Engineer: The binder covers a patch of strands and neighbouring loops on a cupin domain-containing protein from an Acidimicrobiia bacterium, where hydrophobic side chains lie among charged ones. It is an antibody Fv, with heavy (HC) and light (LC) chains each numbered sequentially.

Target sequence: MPVIRLEEMPEIAQTGPGLDTIIMKKVIGSSKSDPSFTGPDDTSSLSITHVRVWGQLRRTICNESDRVLFIVEGGGVALVGYEPPQGFKSGDFILIPKGTPYECEGDFTYLVINSPAYREGTDFPA

Starting design: VH: EVQLVQSGGGLVQPGRSLRLSCTASGFRFLMARMSWVRQAPGKGLEWVGFINAKALGGTTEYAASVKGRFTISRDDSKSIAYLQMNSLKTEDTAVYYCTRLGRSLAYWGQGTLVTVSS VL: DVVMTQSPLSLPVTPGEPASISCRSSQSLLLDEGKYSLDWYLQKPGQSPQLLIYLASRRASGVPDRFSGSGSGTDFTLKISRVEAEDVGVYYCMQIDKDYIVTFGPGTKVDIK

Predicted complex (target, then binder):
Amino acid sequence: MPVIRLEEMPEIAQTGPGLDTIIMKKVIGSSKSDPSFTGPDDTSSLSITHVRVWGQLRRTICNESDRVLFIVEGGGVALVGYEPPQGFKSGDFILIPKGTPYECEGDFTYLVINSPAYREGTDFPA
Amino acid sequence: EVQLVQSGGGLVQPGRSLRLSCTASGFRFLMARMSWVRQAPGKGLEWVGFINAKALGGTTEYAASVKGRFTISRDDSKSIAYLQMNSLKTEDTAVYYCTRLGRSLAYWGQGTLVTVSS
Amino acid sequence: DVVMTQSPLSLPVTPGEPASISCRSSQSLLLDEGKYSLDWYLQKPGQSPQLLIYLASRRASGVPDRFSGSGSGTDFTLKISRVEAEDVGVYYCMQIDKDYIVTFGPGTKVDIK
């Protein structure tokens, strides 16, 4: 089905302190490489996940995929690689090349776009 | 683990000034909003104000009861938040807590007593 | 400005019995669909406040499941299914608005009878 409706996607909540609440809806991806992806369309060329964050995205590195974070709503602070922290707001794009550690903090909603599609087990603490 | 270790405080006369410090560890202080909350003896919790991360402009907001007299600042190189309290009044007598301001106040300092009395 | 109220202000309890605390806000605390910016804190005697419930209904890490939060809009409830002696203290509801302005309720003192 070419139109994928966000409200029909299952929520995946990550547990943590109240400052680190993360709720994901996986919209596009590969069920072969990511068992938590149950969306209607399956592709390995890219993945898209809708993410709601209240708090901190812990510092993470992925060596396999380039990432773009498109900020749908809200704002916060991003630290990408070893650059100084930068504020972000709705409408902003954050480029995170493969092999680049990053973290964020705020009250915001974003789309994370990976190319190639996210594969389970490839996000590491940095 | 997250720690917020407070210092400063004590007995001061009305009209005088005092600066409280809150030293943070266990998280990236430079990315965080920091807030102060106070509690007068036998009373409830009262929000004092906050300071944004520098990357968000380092802006501040204050409760009406302290606006114009109190200033929140930060030293990101030392991971310290400050509360500068000027023109102190007896009604400012309270335990002052620093806290990390997110969607919730999950991390609190141990509290610092400020007594304003002649 | 958001005004927060709590009822009751004093709640004597018997260990093993349920307890319930109400919180009301002067305006809706809706953040997102089904999500509300309402926290509950417990301040035990001589301690700093500790987070119990956030987003109206989610337990913070390490909080026993006898604590539960519910509510929507302007009306919220904290329930303790079976009160224990360690639950004594003052319970505060709290909201943080979109500009990060914080408002606490007046507190509910929970004591053993």
């Amino acid at each position: 089905m070419p139109v994928i409706r966000l409200e029909e996607m299952p929520e995946i909540a990550q547990t943590g302190p109240g400052l680190d609440t993360i709720i994901m809806k996986k919209v596009i991806g590969s069920s072969k490489s990511d068992p938590s992806f149950t969306g209607p369309d399956d592709t390995s060329s890219l993945s898209i996940t809708h993410v709601r964050v209240w708090g901190q995205l812990r510092r993470t590195i992925c060596n396999e995929s380039d990432r773009v974070l498109f900020i749908v709503e809200g704002g916060g602070v991003a630290l990408v690689g070893y650059e100084p922290p930068q504020g972000f707001k709705s409408g902003d794009f954050i480029l995170i090349p493969k092999g680049t550690p990053y973290e964020c903090e705020g009250d915001f909603t974003y789309l994370v776009i990976n190319s190639p599609a996210y594969r389970e087990g490839t996000d590491f603490p940095a | 683990e997250v720690q917020l270790v407070q210092s400063g405080g004590g007995l001061v006369q009305p009209g005088r000034s005092l600066r409280l410090s809150c030293t943070a560890s266990g998280f990236r202080f430079l990315m965080a909003r920091m807030s102060w909350v106070r509690q007068a003896p036998g009373k409830g919790l009262e929000w004092v104000g906050f300071i944004n991360a520098k990357a968000l402009g380092g802006t501040t907001e204050y409760a009406a009861s302290v606006k114009g007299r109190f200033t929140i600042s930060r030293d990101d190189s030392k991971s310290i938040a400050y509360l500068q309290m000027n023109s102190l009044k007896t009604e400012d007598t309270a335990v002052y807590y620093c806290t990390r301001l997110g969607r919730s106040l999950a991390y609190w300092g141990q509290g610092t007593l400020v007594t304003v009395s002649s | 400005d958001v005004v927060m109220t709590q009822s009751p202000l004093s709640l004597p309890v018997t260990p093993g019995e349920p307890a319930s605390i109400s919180c009301r806000s002067s305006q809706s605390l809706l953040l997102d669909e089904g999500k509300y910016s309402l926290d509950w804190y417990l301040q035990k005697p001589g301690q700093s406040p500790q987070l119990l419930i956030y987003l109206a209904s989610r337990r913070a890490s390490g909080v026993p499941d006898r604590f539960s939060g519910s509510g929507s809009g302007t009306d919220f409830t904290l329930k303790i299914s079976r009160v224990e002696a360690e639950d004594v203290g003052v319970y505060y509801c709290m909201q943080i608005d979109k500009d990060y302005i914080v408002t606490f309720g007046p507190g509910t003192k929970v004591d053993i009878k």

Analyst: Every structure and binding effect here is computed rather than measured, and may be mistaken. Each mutant is compared with the working design, the best so far.

Engineer: Take leucine in place of both HC Ala55 and HC Ser104, with isoleucine in place of LC Leu55. On the target, Ala55 rests against Val77, Pro85 and Gln86, Ser104 grazes Leu19, and Leu55 meets Trp54.

Analyst: The predicted loss is large, and no reliable bound arrangement emerges. Leucine may crowd the alanine's site, but any of the edits could be responsible.

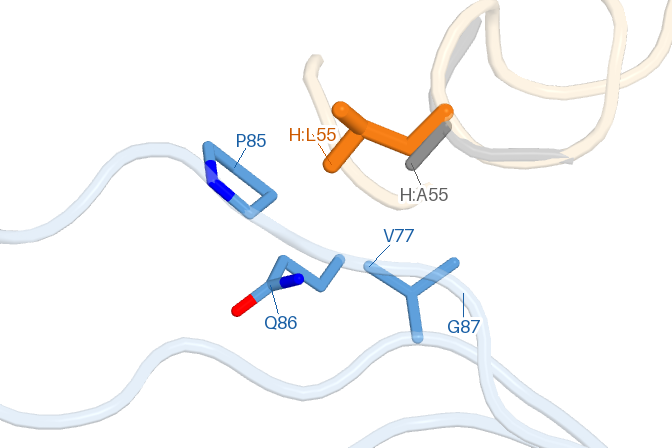
Leucine in place of HC Ala55, overlaid on the starting pose near target Val77, Pro85 and Gln86, with the old side chain gray, the new orange and the target blue. Only one of the repeated predictions is pictured each time, with dashes for its possible hydrogen bonds; the discussion ignores those that don't recur across predictions.

Engineer: What about glutamine in place of HC Leu56, which lies against target Gly76 and Val77?

Analyst: It is expected to hurt. Glutamine reaches the same residues, but its polar amide probably suits that nonpolar spot less well.

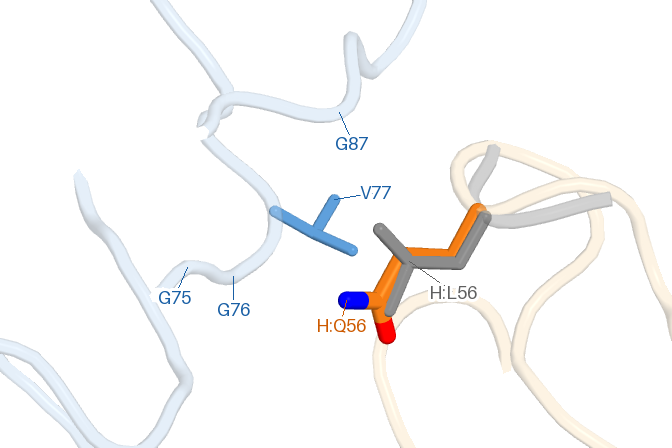
Glutamine in place of HC Leu56, by target Gly76 and Val77.

Engineer: Suppose we combine tyrosine in place of HC Arg28, phenylalanine in place of HC Leu56 and glutamate in place of LC Leu31. Arg28 forms a salt bridge with target Glu103, near the like-charged Arg59. Leu56 covers target Gly76 and Val77, and Leu31 touches target Trp54.

Analyst: That mutant is predicted to bind far worse. Its placement is too uncertain to read contacts from, so the cause stays open.

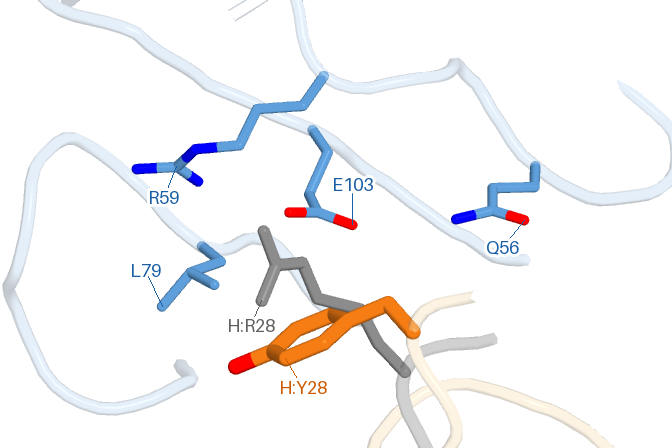
Tyrosine in place of HC Arg28, near target Arg59, Leu79 and Glu103.

Engineer: And lysine in place of HC Gly102, which only brushes target Leu19?

Analyst: It outperforms in silico and joins the working design. Lysine forms a salt bridge with target Asp20, hydrogen-bonds to Gln56 and lies along Glu105. LC Tyr100 also gains a hydrogen bond to target Asp107. A long, positive side chain plausibly reaches acidic surface that glycine leaves unused.

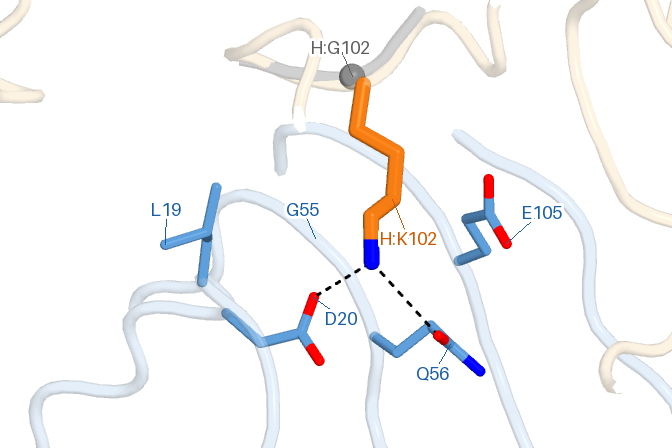
Lysine in place of HC Gly102, among target Asp20, Gln56 and Glu105.

Engineer: How does glutamate fare in place of LC Tyr100, given that hydrogen bond to target Asp107?

Analyst: It is predicted to impair binding. Glutamate holds no lasting contact with the target. Losing the bond is a likely cause, and the aspartate may also repel another acid.

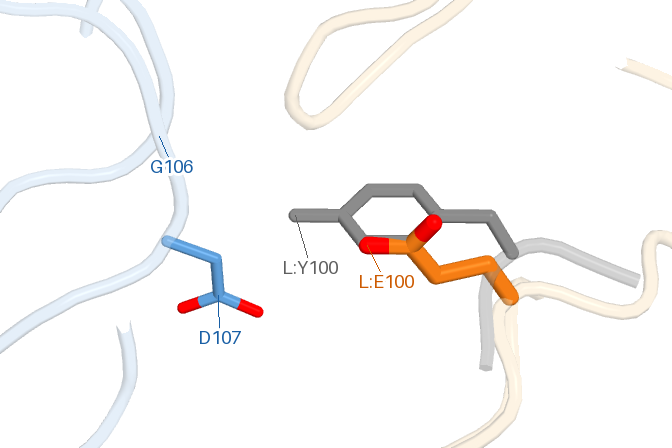
Glutamate in place of LC Tyr100, near target Gly106 and Asp107.

Engineer: Consider threonine in place of HC Lys102, glutamate in place of LC Asp32 and tyrosine in place of LC Lys35. Lys102 engages target Asp20, Gln56 and Glu105. Asp32 pairs with target Arg52, and both LC residues touch target Trp54.

Analyst: The prediction is essentially level, so the working design stays. Threonine only skims Glu105, and LC Tyr100 loses its hydrogen bond. Glutamate keeps the Arg52 bridge, while the new tyrosine contacts target Glu11, Ile23 and Trp54, hydrogen-bonding to Glu11. Gains and losses may cancel.

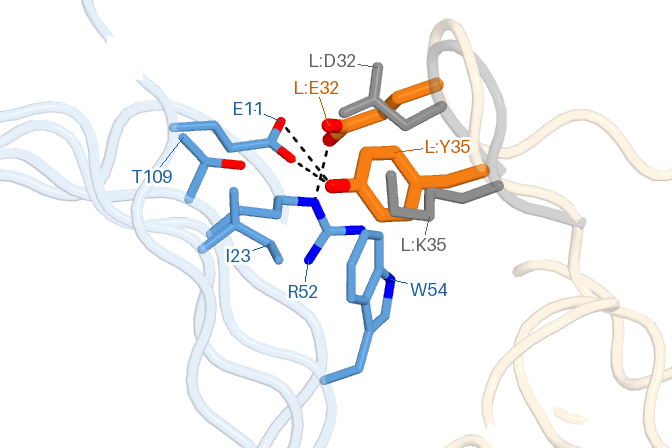
Glutamate in place of LC Asp32 and tyrosine in place of LC Lys35, near target Glu11, Ile23, Arg52 and Trp54.

Engineer: What of threonine in place of HC Arg28? The arginine now touches target Leu79, besides bridging to Glu103 near Arg59.

Analyst: Predicted binding hardly moves, and the edit is not kept. Threonine hydrogen-bonds to Glu103. That bond, plus relief from Arg59's repulsion, may offset the lost salt bridge.

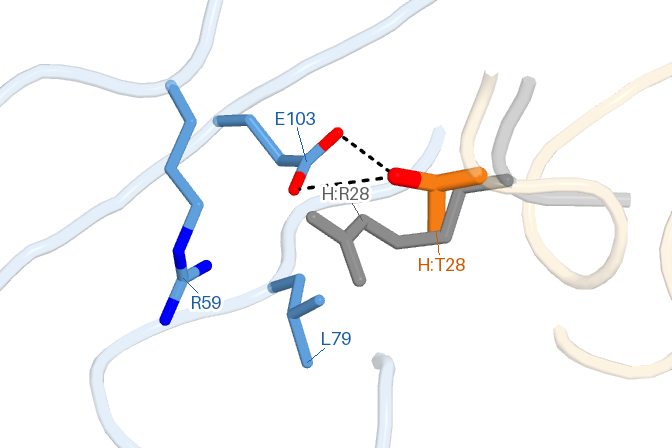
Threonine in place of HC Arg28, by target Arg59, Leu79 and Glu103.

Engineer: HC Arg103 leans on target Trp54 and forms a salt bridge with Asp107. What happens with tyrosine in its place?

Analyst: It underperforms badly in silico. Tyrosine touches both residues, but the bridge is gone, as is LC Tyr100's hydrogen bond to Asp107. Positive charge seems to matter here beyond simply filling space.

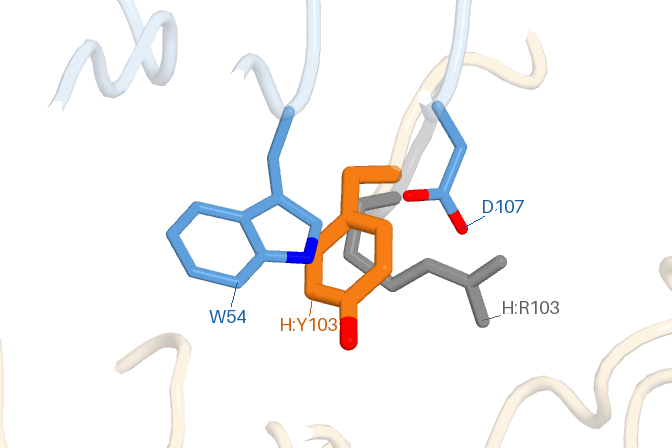
Tyrosine in place of HC Arg103, beside target Trp54 and Asp107.

Engineer: And tyrosine in place of HC Met31, which nestles among target Val77, Ala78, Leu79, Glu103 and Cys104?

Analyst: It is expected to hurt severely, and the complex has no dependable modelled position. A rigid ring probably cannot fit where slender, flexible methionine does.

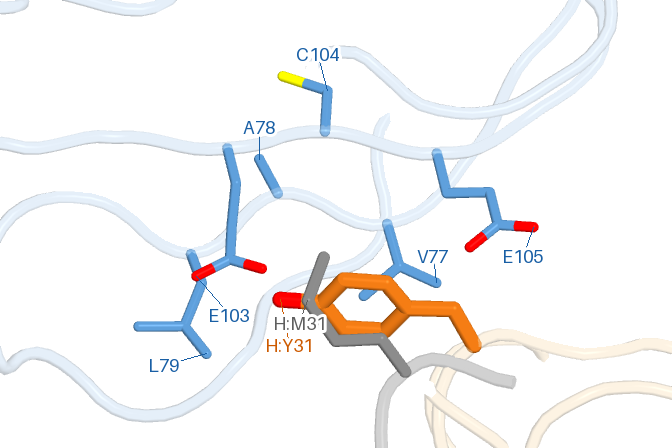
Tyrosine in place of HC Met31, near target Val77, Ala78, Leu79 and Cys104.

Engineer: Take alanine in place of HC Leu30, isoleucine in place of HC Met31 and tyrosine in place of LC Leu55. Leu30 touches target Pro85, Met31 fills that same site, and Leu55 currently meets target Thr21.

Analyst: Together they give a predicted loss. Alanine scarcely reaches Pro85. Isoleucine contacts target Val77, Leu79 and Pro85 but misses Ala78, Glu103 and Cys104, and tyrosine meets target Trp54. LC Glu33 also nears the like-charged target Glu11. Shallower HC packing could explain it, though no edit is isolated.

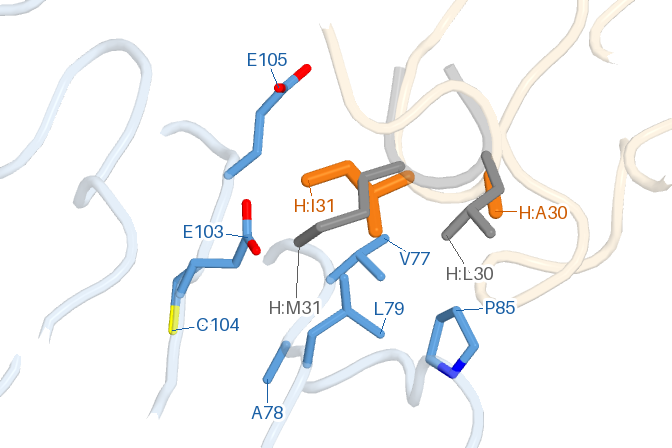
Isoleucine in place of HC Met31 and alanine in place of HC Leu30, by target Val77, Leu79 and Pro85.

Engineer: What about asparagine in place of LC Tyr54, a framework residue lying against target Leu19?

Analyst: It is predicted to improve binding and is carried forward. Yet asparagine makes only faint contact with Leu19, and LC Glu33 sits close to target Glu11, another acid. The contacts do not explain this result.

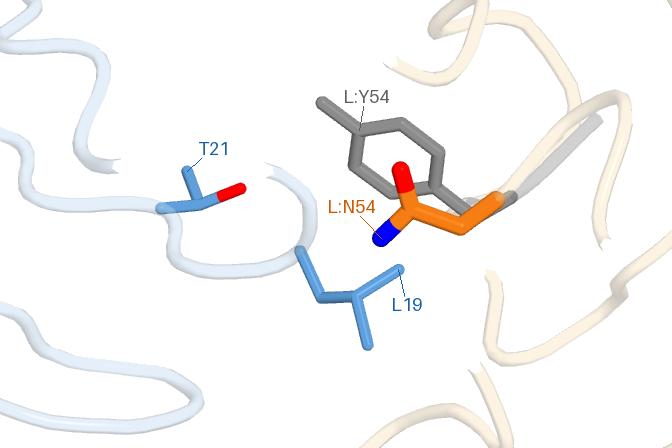
Asparagine in place of LC Tyr54, near target Leu19 and Thr21.

Engineer: And tyrosine in place of LC Asp32, which touches target Trp54 and forms a salt bridge with Arg52?

Analyst: No clear change is predicted, so aspartate stays. The ring lies against both residues, and LC Lys35 gains contact with target Ile23. Packing may compensate for the missing charge pair.

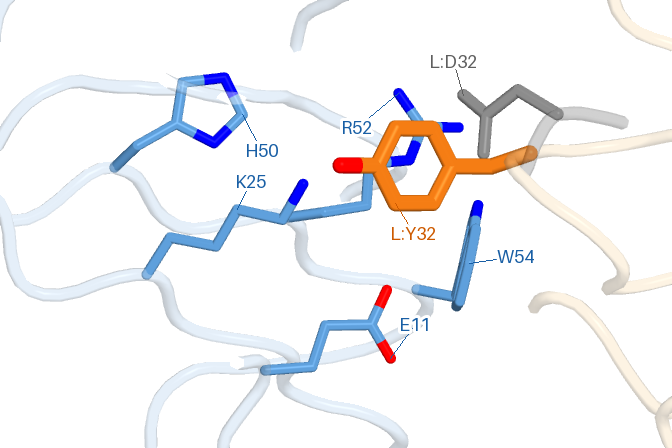
Tyrosine in place of LC Asp32, by target Arg52 and Trp54.

Engineer: How about isoleucine in place of HC Leu30, against target Pro85?

Analyst: The two are about even in silico, and leucine remains. Isoleucine keeps the contact, suggesting either hydrophobic shape serves.

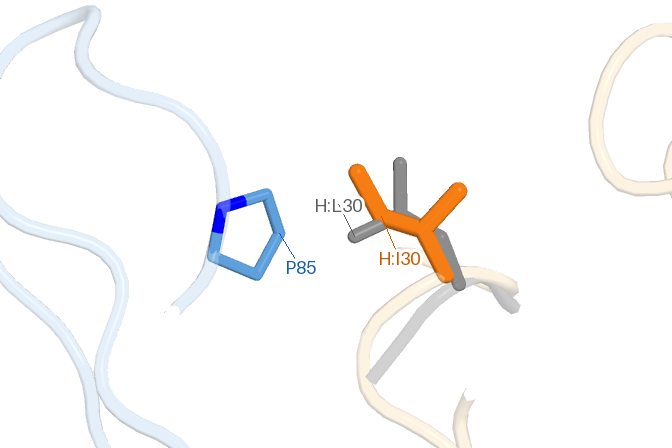
Isoleucine in place of HC Leu30, beside target Pro85.

Engineer: Suppose we combine threonine in place of HC Arg28, tyrosine in place of LC Lys35 and isoleucine in place of LC Arg58. Arg28 pairs with target Glu103, and Lys35 touches target Trp54. Arg58 meets target Thr15 and hydrogen-bonds to the Leu19 backbone.

Analyst: This mutant is predicted to bind better, and all three edits enter the working design. Threonine hydrogen-bonds to Glu103, tyrosine spans target Ile23 and Trp54, and isoleucine rests on target Thr15 and Thr21. LC Glu33 no longer crowds target Glu11. Since threonine alone is neutral in an earlier design, the added LC packing may be responsible, but no single edit can be credited.

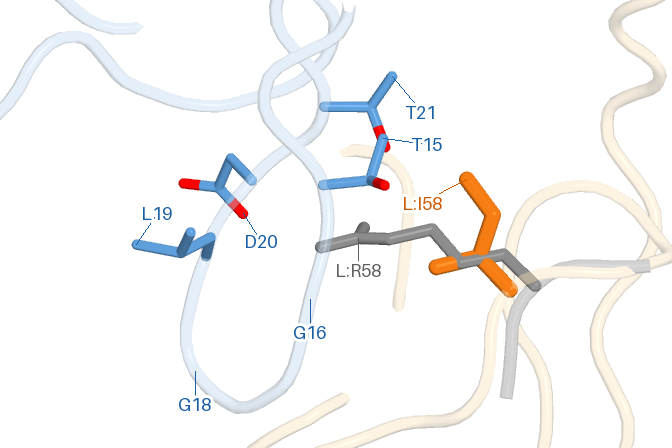
Isoleucine in place of LC Arg58, near target Thr15, Leu19 and Thr21.

Engineer: What about glutamine in place of HC Ala55, lysine in place of LC Ser61 and proline in place of LC Tyr100? On the target, Ala55 touches Val77, Pro85 and Gln86, Ser61 meets Pro17, and Tyr100 hydrogen-bonds to Asp107.

Analyst: That brings a heavy predicted loss. Glutamine misses Gln86, lysine hardly reaches Pro17, and proline has no stable target contact. New HC contacts with target Gly18 and Gly76 apparently do not compensate. The lost Asp107 bond and the bulk at HC position 55 are both plausible causes.

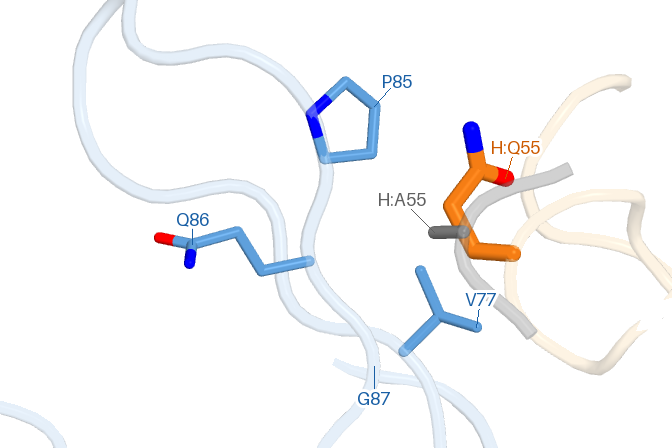
Glutamine in place of HC Ala55, by target Val77, Pro85 and Gln86.

Engineer: And phenylalanine alone in place of HC Leu56, which now touches just target Val77?

Analyst: It underperforms in silico. The ring reaches target Gly76, Val77 and Glu105, and HC Lys102 and Tyr107 gain hydrogen bonds to the target's Gly18 backbone. However, HC Leu30 and Ala55 lose target Pro85, and HC Met31 loses target Ala78. The larger side chain seems to displace its neighbours.

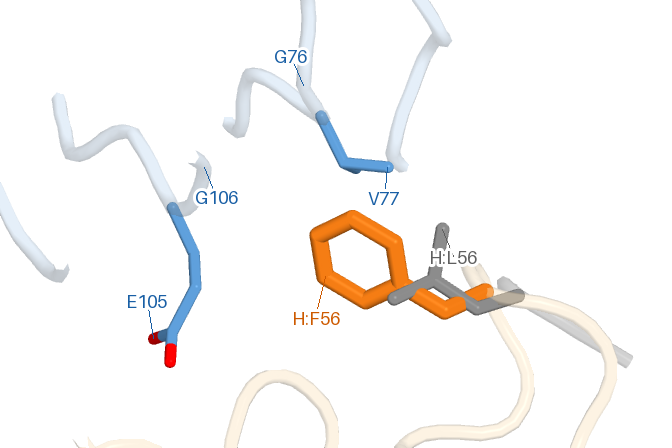
Phenylalanine in place of HC Leu56, with the earlier binder overlaid on the new pose, near target Gly76, Val77 and Glu105.

Engineer: Which design comes out best overall?

Analyst: The one with threonine in place of HC Arg28, lysine in place of HC Gly102, tyrosine in place of LC Lys35, asparagine in place of LC Tyr54 and isoleucine in place of LC Arg58. It is predicted to bind far better than the start, with a confidently modelled interface.

Its sequence: VH: EVQLVQSGGGLVQPGRSLRLSCTASGFTFLMARMSWVRQAPGKGLEWVGFINAKALGGTTEYAASVKGRFTISRDDSKSIAYLQMNSLKTEDTAVYYCTRLKRSLAYWGQGTLVTVSS VL: DVVMTQSPLSLPVTPGEPASISCRSSQSLLLDEGYYSLDWYLQKPGQSPQLLINLASIRASGVPDRFSGSGSGTDFTLKISRVEAEDVGVYYCMQIDKDYIVTFGPGTKVDIK

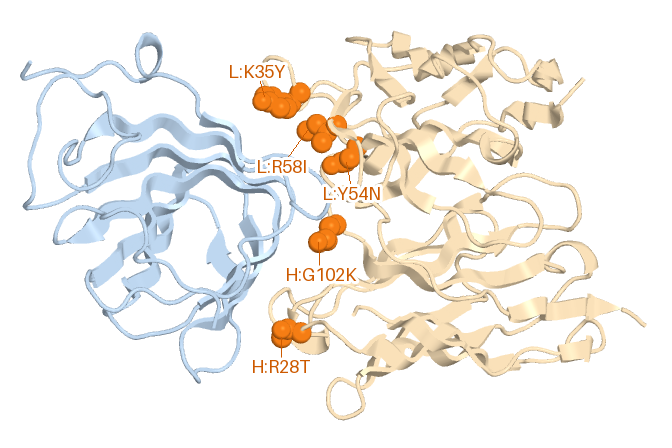
The whole final complex, with the target pale blue, the binder pale orange and side chains that differ from the start as orange spheres.

Engineer: So what does this target want from a binder?

Analyst: The predictions favor positive side chains facing its acids: HC Lys102 at target Asp20, HC Arg103 at target Asp107, and the unchanged HC Arg100 at target Glu105. LC Tyr100 adds a hydrogen bond to Asp107.

Around target Val77, Leu79 and Pro85, they favor snug nonpolar packing from HC Met31 and Leu56, leucine or isoleucine at HC 30, and probably small alanine at HC 55. LC Leu31, Tyr35 and Leu55 surround target Trp54, and LC Ile58 covers target Thr15 and Thr21, though their separate contributions are unresolved. Asparagine is preferred to tyrosine at LC 54, while HC 28 and LC 32 tolerate an uncharged replacement.

The changes to avoid are aromatic rings at HC 31, 56 and 103, glutamine at HC 56, and an acid at LC 100. Extra contacts offer no predicted benefit if they cost the neighbouring residues their fit.